The target is an ANTAR domain-containing protein from Actinomycetes. Its binding site spans helices, strands and loops, with a hydrophobic patch bordered by charged side chains.

Target sequence: MISPSGENDRRAFVRQLIDRQPADLGLLQRVCLAAVEALSATGSGISVMTGDGTRGACAASDPWSERVEELQFVLGEGPCIDAFAARRPVLTPDLSDAGRYRWPFYGPAARDDGVRAVFAFPLQVGAARLGVMDIFRDRAGPLNGVELQTAFTLTEVTVGALLDMEQREAGRDGDAGILDVSRRAELFQAQGMVMMQLGVSIGEALARMRAHAFARNRRLENVARDVVERRLRFDGRDE

Starting minibinder, 76 residues: SEAERQRNFFGNLVLYAEGMEQDEQLREIVEIMKDEAKEMGYDSVEEAIESVENEDYKEAYDSLSKNEVFKEVEEE

Predicted starting complex, target first:
């Protein structure tokens, strides 16, 4: 790996790496792909906070990363949740040890999907908290000093990208992924609640919600809202 | 501005270091902080933090400055 010597050189290297990703992909997905390459990672994901304060997964390097990023929002716990709240990285070089105790639901689920290490970096500037970038590895082990420095540079470049995207959204429609975060966040929350109510897998919880929506000719979004607001339960308890 | 960007980047490094749970990772981040302070034109991390206006960063530094690993690495 090339190790640029100055901070401006490191930023230029990271930007070039992002620019080398397929041009037909959205900017944040290209950032995730660049992060995988630069940090020798298995995958990467980005979550953001929208203007209304809703948080959710926004981009990922691949479907596996998308799933393990989204899992945190479905379960309401995980490294990115903690990093955002604390405004500090949550570096978990061995998920089997720390993950089981810190995240009793996310830890085991992520390990079952093959995650062994997770490094969550808050995306922030001054008082503004924009989101989190997650780095996933299928092997345990810490990030070394060069990798940490590269990750910090990636977060800074990503913050710049997010701020630029926010300005464009204020004037017109922006990246579809960012615009959909609030809708997906409510669905994820509902899905996690149904999962716990029924004691079933995340996928089965979604299937049950879809079946309920179809049977009653309702939009899935409205079913999710009723679950979140506790007007609807799937375990037979009346709300 | 570029100077404001550098100060924010440095401030985040201080928050990151203050939050490190493992000594080896803390050592790595403190070395990065020393390099960044030098690139900003300061002789030390302490001088660099004085340029930062955000009270959250300064509070984190006050906590970090008491850490034995931080003291050891900064004195090198």
């Amino acid at each position: 790996m090339i190790s640029p010597s100055g901070e401006n050189d490191r930023r230029a290297f990271v930007r070039q790496l992002i620019d080398r990703q397929p041009a037909d992909l959205g900017l944040l997905q290209r950032v995730c792909l660049a992060a995988v390459e630069a940090l020798s990672a298995t995958g990467s994901g980005i979550s953001v906070m929208t203007g209304d304060g809703t948080r959710g997964a926004c981009a990922a390097s691949d479907p596996w990363s998308e799933r393990v990023e989204e899992l945190q929002f479905v379960l309401g716990e995980g490294p990115c949740i903690d990093a955002f709240a604390a405004r500090r990285p949550v570096l978990t070089p061995d998920l089997s040890d720390a993950g089981r105790y810190r995240w009793p639901f996310y830890g085991p689920a992520a390990r079952d999907d093959g995650v062994r290490a997770v490094f969550a970096f808050p995306l922030q500037v001054g008082a503004a908290r924009l989101g989190v970038m997650d780095i996933f590895r299928d092997r345990a082990g810490p990030l070394n000093g060069v990798e940490l420095q590269t990750a910090f540079t990636l977060t800074e470049v990503t913050v710049g990208a997010l701020l630029d995207m926010e300005q464009r959204e204020a004037g017109r429609d922006g990246d579809a992924g960012i615009l959909d975060v609030s809708r997906r966040a409510e669905l994820f929350q509902a899905q996690g609640m149904v999962m716990m109510q029924l004691g079933v897998s995340i996928g089965e919880a979604l299937a049950r919600m879809r079946a309920h929506a179809f049977a009653r000719n309702r939009r899935l979004e409205n079913v999710a809202r009723d679950v979140v607001e506790r007007r609807l339960r799937f375990d037979g308890r009346d709300e | 501005s570029e100077a404001e960007r550098q100060r924010n980047f440095f401030g985040n490094l201080v928050l990151y270091a203050e939050g490190m749970e493992q000594d080896e990772q803390l050592r790595e981040i403190v070395e990065i902080m020393k390099d960044e302070a030098k690139e900003m034109g300061y002789d030390s991390v302490e001088e660099a933090i004085e340029s930062v206006e955000n009270e959250d960063y300064k509070e984190a530094y006050d906590s970090l400055s008491k850490n034995e690993v931080f003291k050891e690495v900064e004195e090198e």

On the target, P89, L91, P122, L148 and F152 form the patch, with R87 and R88 at one edge and E7, R10, R11 and E156 at another. Each trial mutates the template, meaning the best design so far, and residues belong to the binder unless assigned to the target. Nothing here is measured: all structures and effects on binding are computed.

## Trial 1: N12E and D56W

The predicted verdict on N12E with D56W is a severely impaired binder. In the template, N12 on helix 1 hydrogen-bonds to target Q124, and D56 on helix 4 forms a salt bridge with target R87. The variant cannot be placed reliably, and either mutation could be responsible.

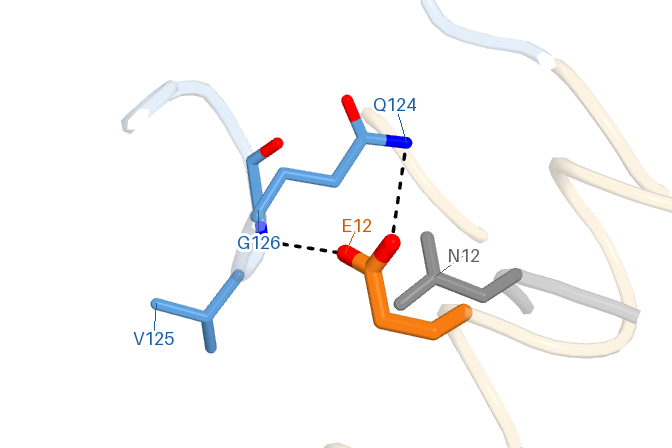
N12E beside target Q124, V125 and G126, with the old side chain gray, the new one orange and target residues blue. Each close-up shows one of several predicted models, with close polar atoms joined by dashes; the text counts only contacts that most of the models share.

## Trial 2: L13V

For L13V, predicted affinity holds about steady. Leucine and valine at this helix 1 position both rest against target F152, suggesting that a slightly smaller hydrophobic group suffices. The template keeps leucine.

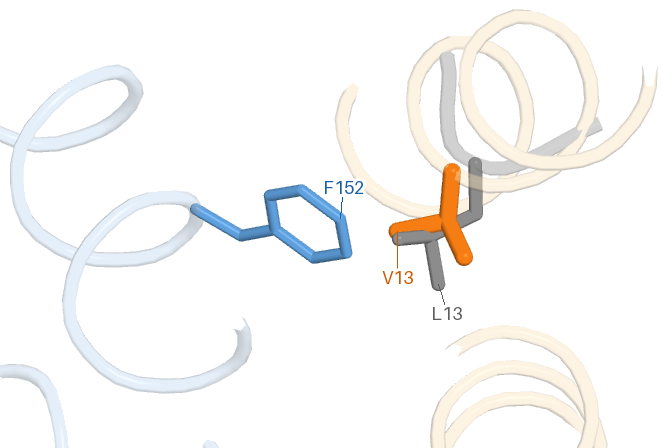
L13V beside target F152.

## Trial 3: Q22L and I32R

If Q22L and I32R are applied, binding is expected to fall sharply. Loop residue Q22 has no consistent partner, whereas I32 on helix 2 nestles against target L148, Q149 and F152. No dependable pose emerges. Burying a charge in that patch is a plausible cause, though Q22L may contribute.

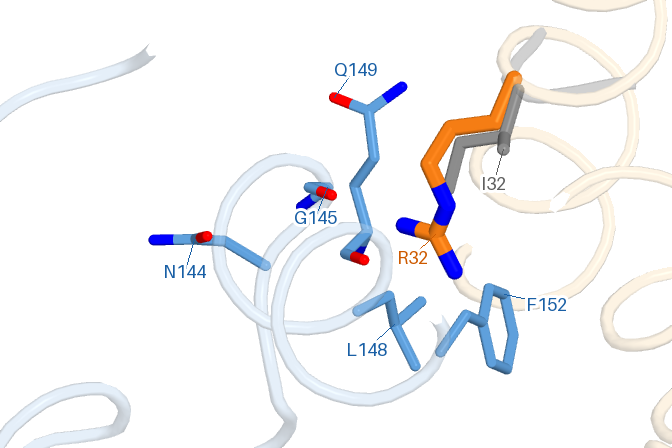
I32R, overlaid on the template's pose, near target L148, Q149 and F152.

## Trial 4: E21N and E39I

Consider E21N with E39I, a pair that badly hurts modelled binding. E21 lies in a loop without lasting target contact, and E39 on helix 2 touches target G6. Isoleucine may suit that polar edge poorly, but the variant's placement is uncertain and the two effects cannot be separated.

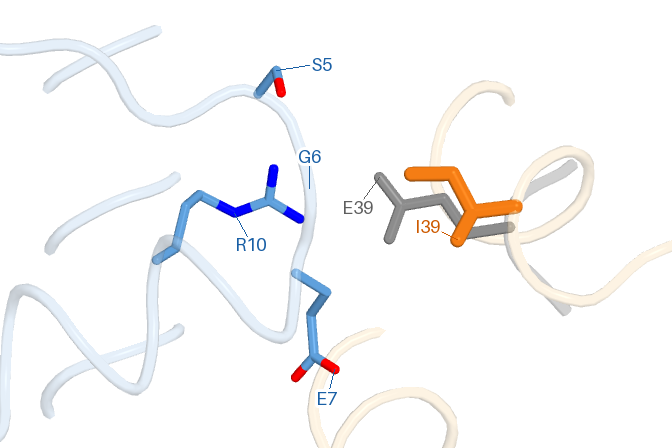
E39I, overlaid on the template's pose, near target G6, E7 and R10.

## Trial 5: L15E

In the prediction, L15E looks like a better binder than the template. Leucine on helix 1 lies against target R88, while glutamate only grazes target R88 and Q124. A negative charge probably complements this arginine-rich edge even without tight contact. Y16 also gains contact with target R88, and Q25 hydrogen-bonds to the backbone of target L91, although D56 loses its salt bridge. L15E is carried forward.

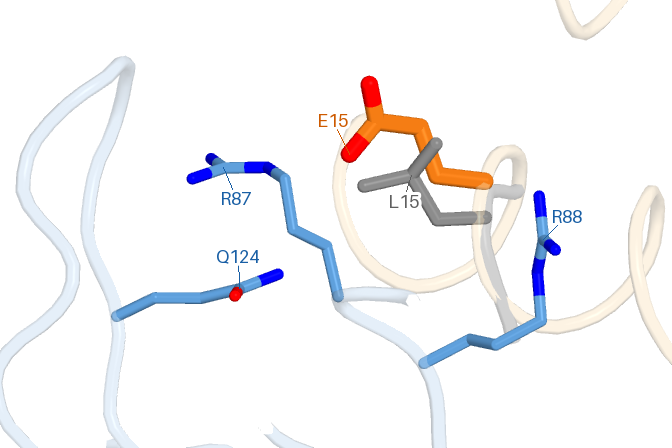
L15E beside target R87, R88 and Q124.

## Trial 6: Y16N and E18Y

With Y16N and E18Y, the design is predicted to bind far less avidly. On helix 1, Y16 spreads across target R88, P89, P122 and F152, of which asparagine reaches only P89 and F152. Tyrosine at position 18 replaces a salt bridge to target R88 with a glancing touch. Lost packing and lost charge pairing could both matter.

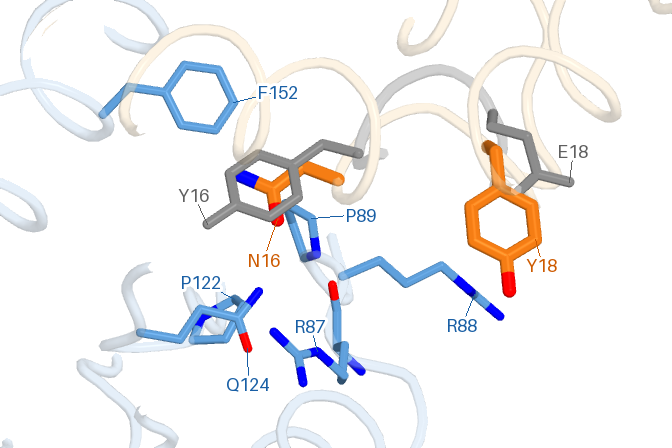
Y16N and E18Y near target R88, P89, P122 and F152.

## Trial 7: E39G

For E39G, the computed verdict is a much poorer binder. In the current template, E39 touches target G6, hydrogen-bonds to the backbone of target E7 and pairs with target R10. Glycine keeps none of this and may also loosen helix 2. Nearby E36 loses its own bridge to target R10.

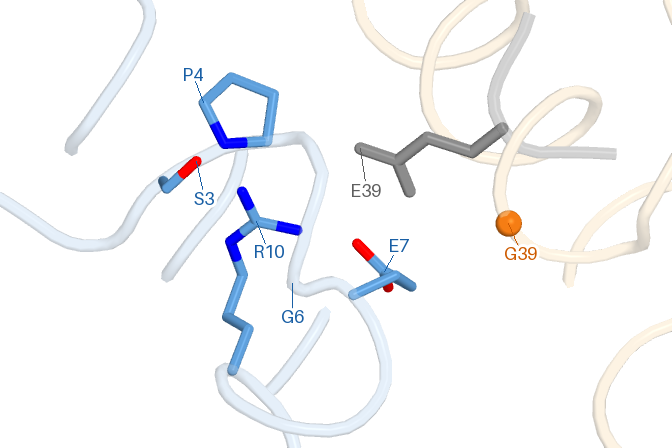
E39G near target G6, E7 and R10.

## Trial 8: E36R

For E36R, predicted affinity improves. Glutamate on helix 2 pairs with target R10 but sits near the negative target E7. Arginine instead forms a salt bridge with target E156 and a hydrogen bond with target T153, apparently outweighing its closeness to the positive target R10 and R11. The binder shifts, letting R5 reach target L163 and D164. E36R joins the template.

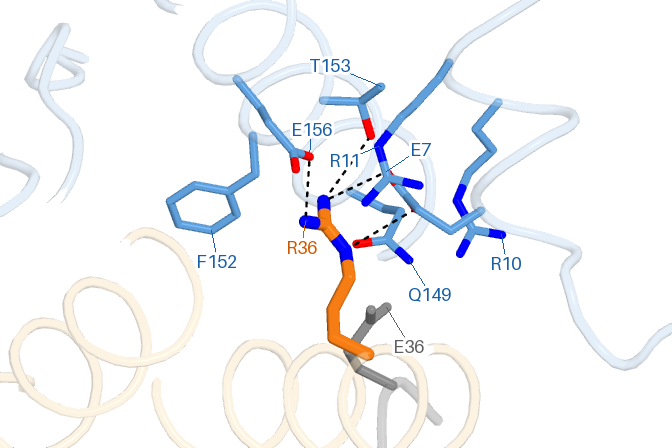
E36R among target E7, R10, R11, T153 and E156.

## Trial 9: N8R

If N8R is applied, binding is expected to go down. Asparagine on helix 1 touches target V125 and G126, whereas arginine keeps only the former. Y16 also loses a hydrogen bond to target Q124. Despite gains elsewhere, the longer side chain may disturb how this helix sits.

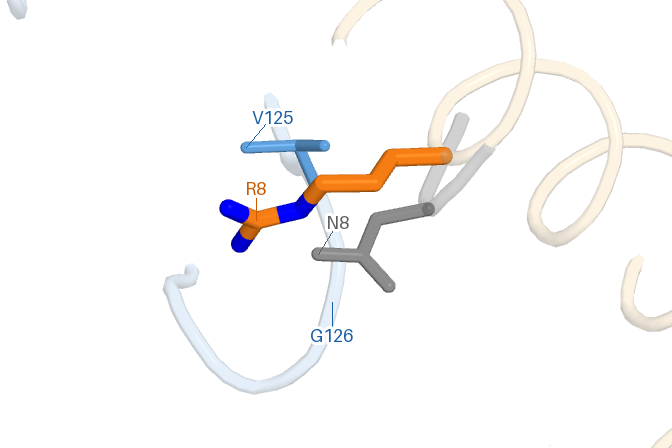
N8R beside target V125 and G126.

## Trial 10: G19L

Next comes G19L, which greatly weakens predicted binding. Glycine at the end of helix 1 just brushes target R88, and the variant finds no reliable pose. Leucine may crowd this spot or hinder a turn that glycine's flexible backbone allows.

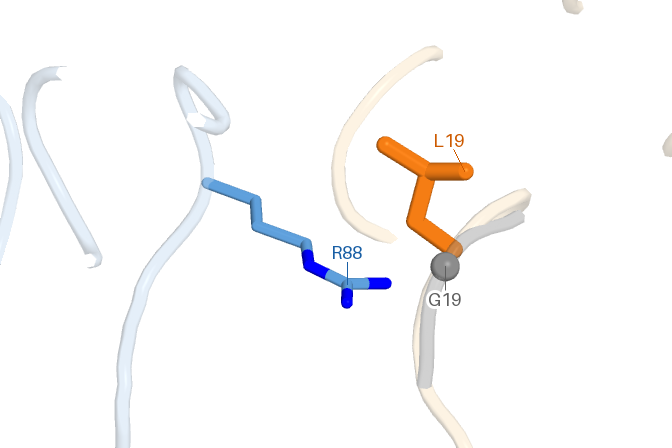
G19L beside target R88.

## Trial 11: Q25K

As modelled, Q25K looks like a far worse binder than the template. Glutamine on helix 2 leans on target L91, while lysine trades that for a hydrogen bond to the backbone of target L143. The new bond may not repay the lost packing and the cost of a charge beside hydrophobic residues.

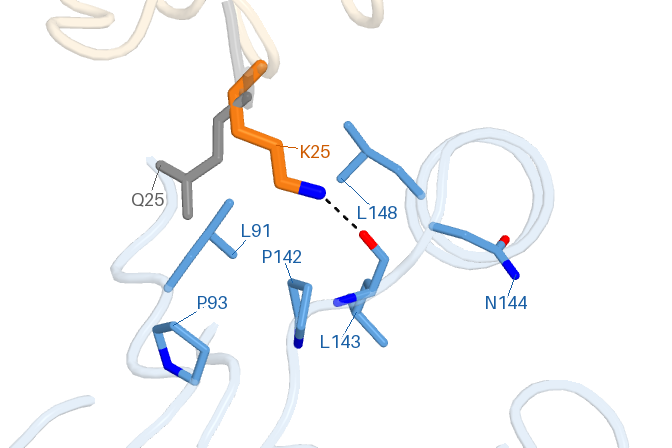
Q25K near target L91, L143 and L148.

## Trial 12: N12Q

With N12Q, the design is predicted to bind much as before. N12 touches target V125 and hydrogen-bonds to the backbone of target G126, whereas the longer glutamine bonds to the backbone of target Q124. One amide interaction seems to substitute for another. The template retains asparagine.

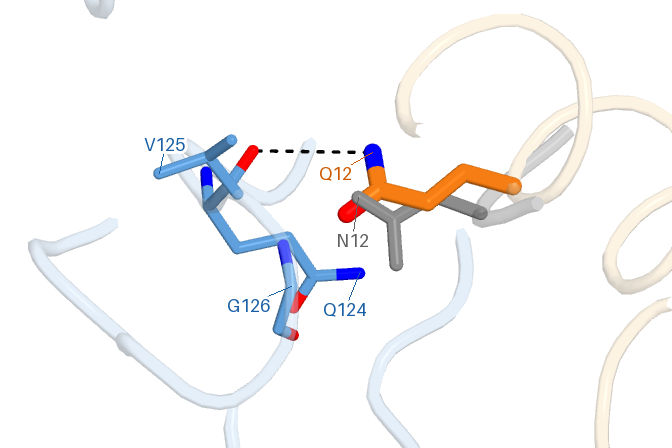
N12Q beside target Q124, V125 and G126.

## Trial 13: L13A and M20L

The verdict on L13A with M20L is a large loss in predicted binding. L13 rests on target F152, and loop residue M20 skims target P89. The variant has no trustworthy placement. Alanine may be too small where valine suffices, but M20L could also be the cause.

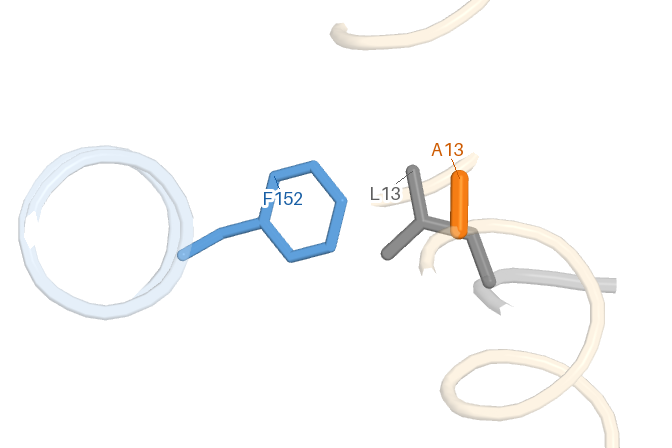
L13A beside target F152.

## Trial 14: E39K

For E39K, computed affinity declines. Lysine still touches target E7 and removes a like-charge pairing, but loses glutamate's hydrogen bond to that residue's backbone. That bond may matter more than the repulsion, while the retained contact could explain why lysine costs less than glycine.

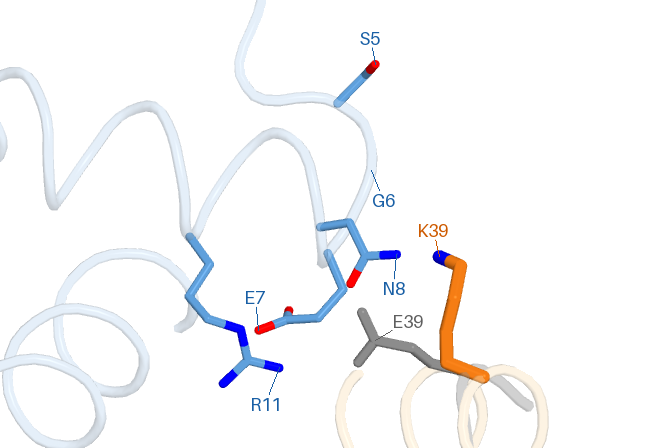
E39K near target G6, E7 and R11.

## Trial 15: N12S and R36N

Apply N12S and R36N, and binding is expected to drop steeply. Both side chains shorten, so they may no longer reach their partners: target G126 for position 12, and target T153 and E156 for position 36. The variant's pose is too uncertain to confirm either loss.

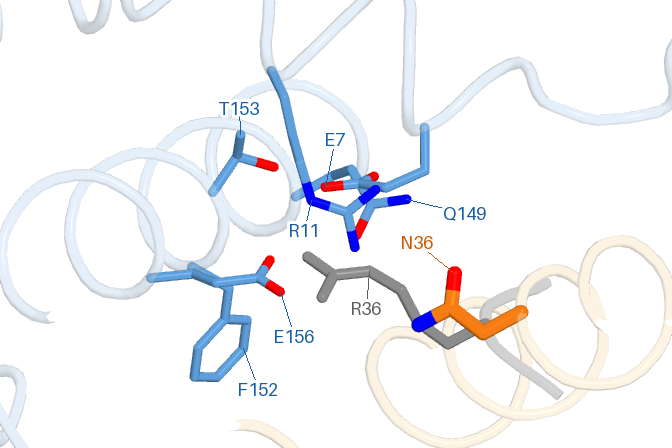
R36N, overlaid on the template's pose, near target T153 and E156.

## Trial 16: F9A

Take F9A, which severely hurts modelled binding. The ring on helix 1 lies against target F152 and E156, and alanine keeps only the latter contact. Removing aromatic packing probably leaves a gap, and neighbouring R5, N8 and N12 lose contacts too.

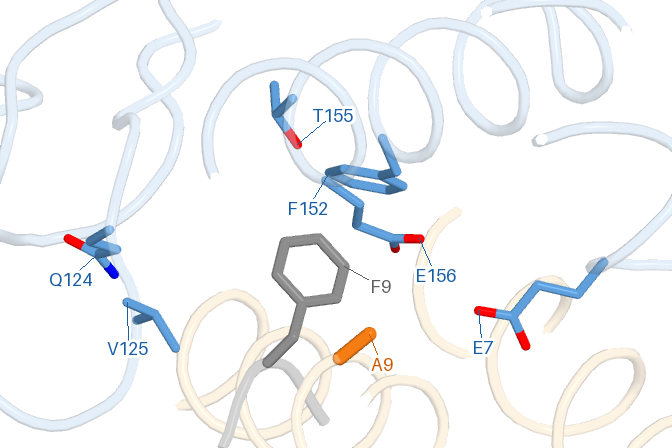
F9A near target F152, T155 and E156.

## Trial 17: N12F

N12F looks far weaker than the template in the prediction. Phenylalanine reaches target R88, P89, P122 and Q124 but gives up the backbone hydrogen bond that either amide makes. R5 also loses its bridge to target D164. Added bulk seems a poor substitute for polar anchoring here.

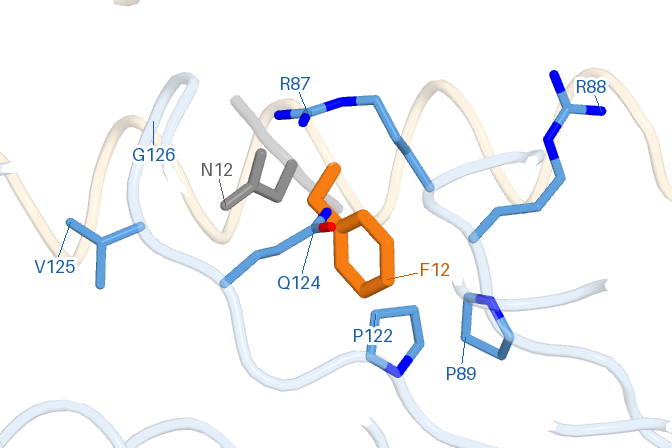
N12F among target R88, P89, P122, Q124 and G126.

## Trial 18: E28L and I29A

With E28L and I29A, the design is predicted to bind more avidly. On helix 2, leucine keeps glutamate's contact with target G145 and adds target N144, while alanine, like isoleucine, touches target F152. F9 gains target T155, and N12 hydrogen-bonds to target Q124, though N8 loses contacts. The helices may settle more snugly, but neither mutation can be credited alone. Both are kept.

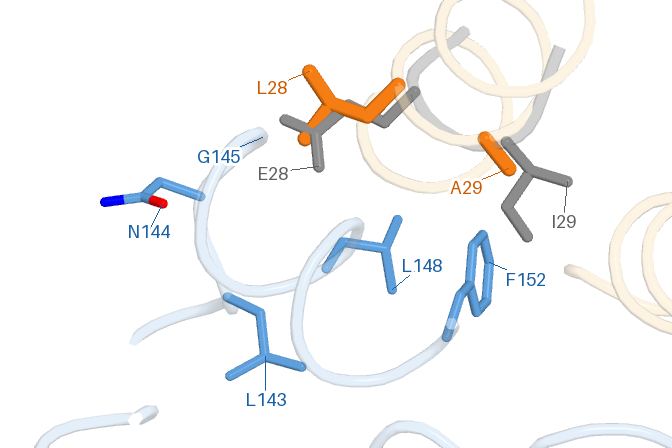
E28L and I29A near target N144, G145 and F152.

## What the predictions favor

The best design combines L15E, E36R, E28L and I29A. It has a confidently modelled interface and is predicted to bind far better than the start.

Final sequence: SEAERQRNFFGNLVEYAEGMEQDEQLRLAVEIMKDRAKEMGYDSVEEAIESVENEDYKEAYDSLSKNEVFKEVEEE

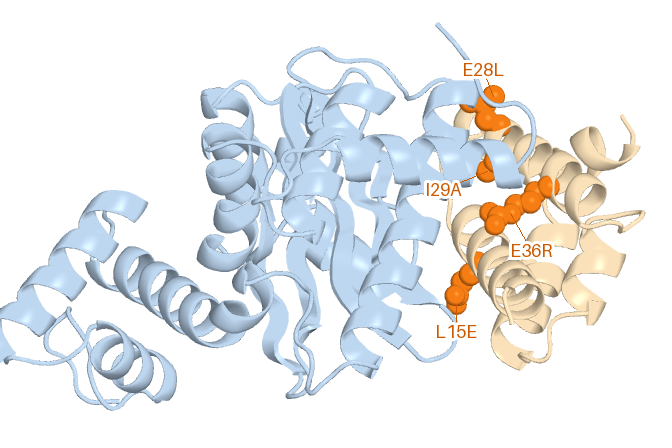
The final complex, with the target pale blue, the binder pale orange and side chains that differ from the start as orange spheres.

The predictions favor a hydrophobic center around target F152, built from aromatic F9 and Y16 and aliphatic L13 and I32. The evidence is most direct for F9, and valine is tolerated at position 13. Alongside, L28 and A29 are favored as a pair.

At the edges, they favor complementary charge: E15 and E18 both pair with target R88 in the final complex, R36 with target E156, and R5 with target D164. They also favor hydrogen bonds to the target backbone, from an amide at position 12 and glutamate at 39.

They argue against bulky replacements at positions 8, 12 and 19, lysine at 25 or 39, and stripping the side chain at 9 or 39. A charge at 32 and small residues at 13 or 16 also look risky, although each appears only alongside another mutation.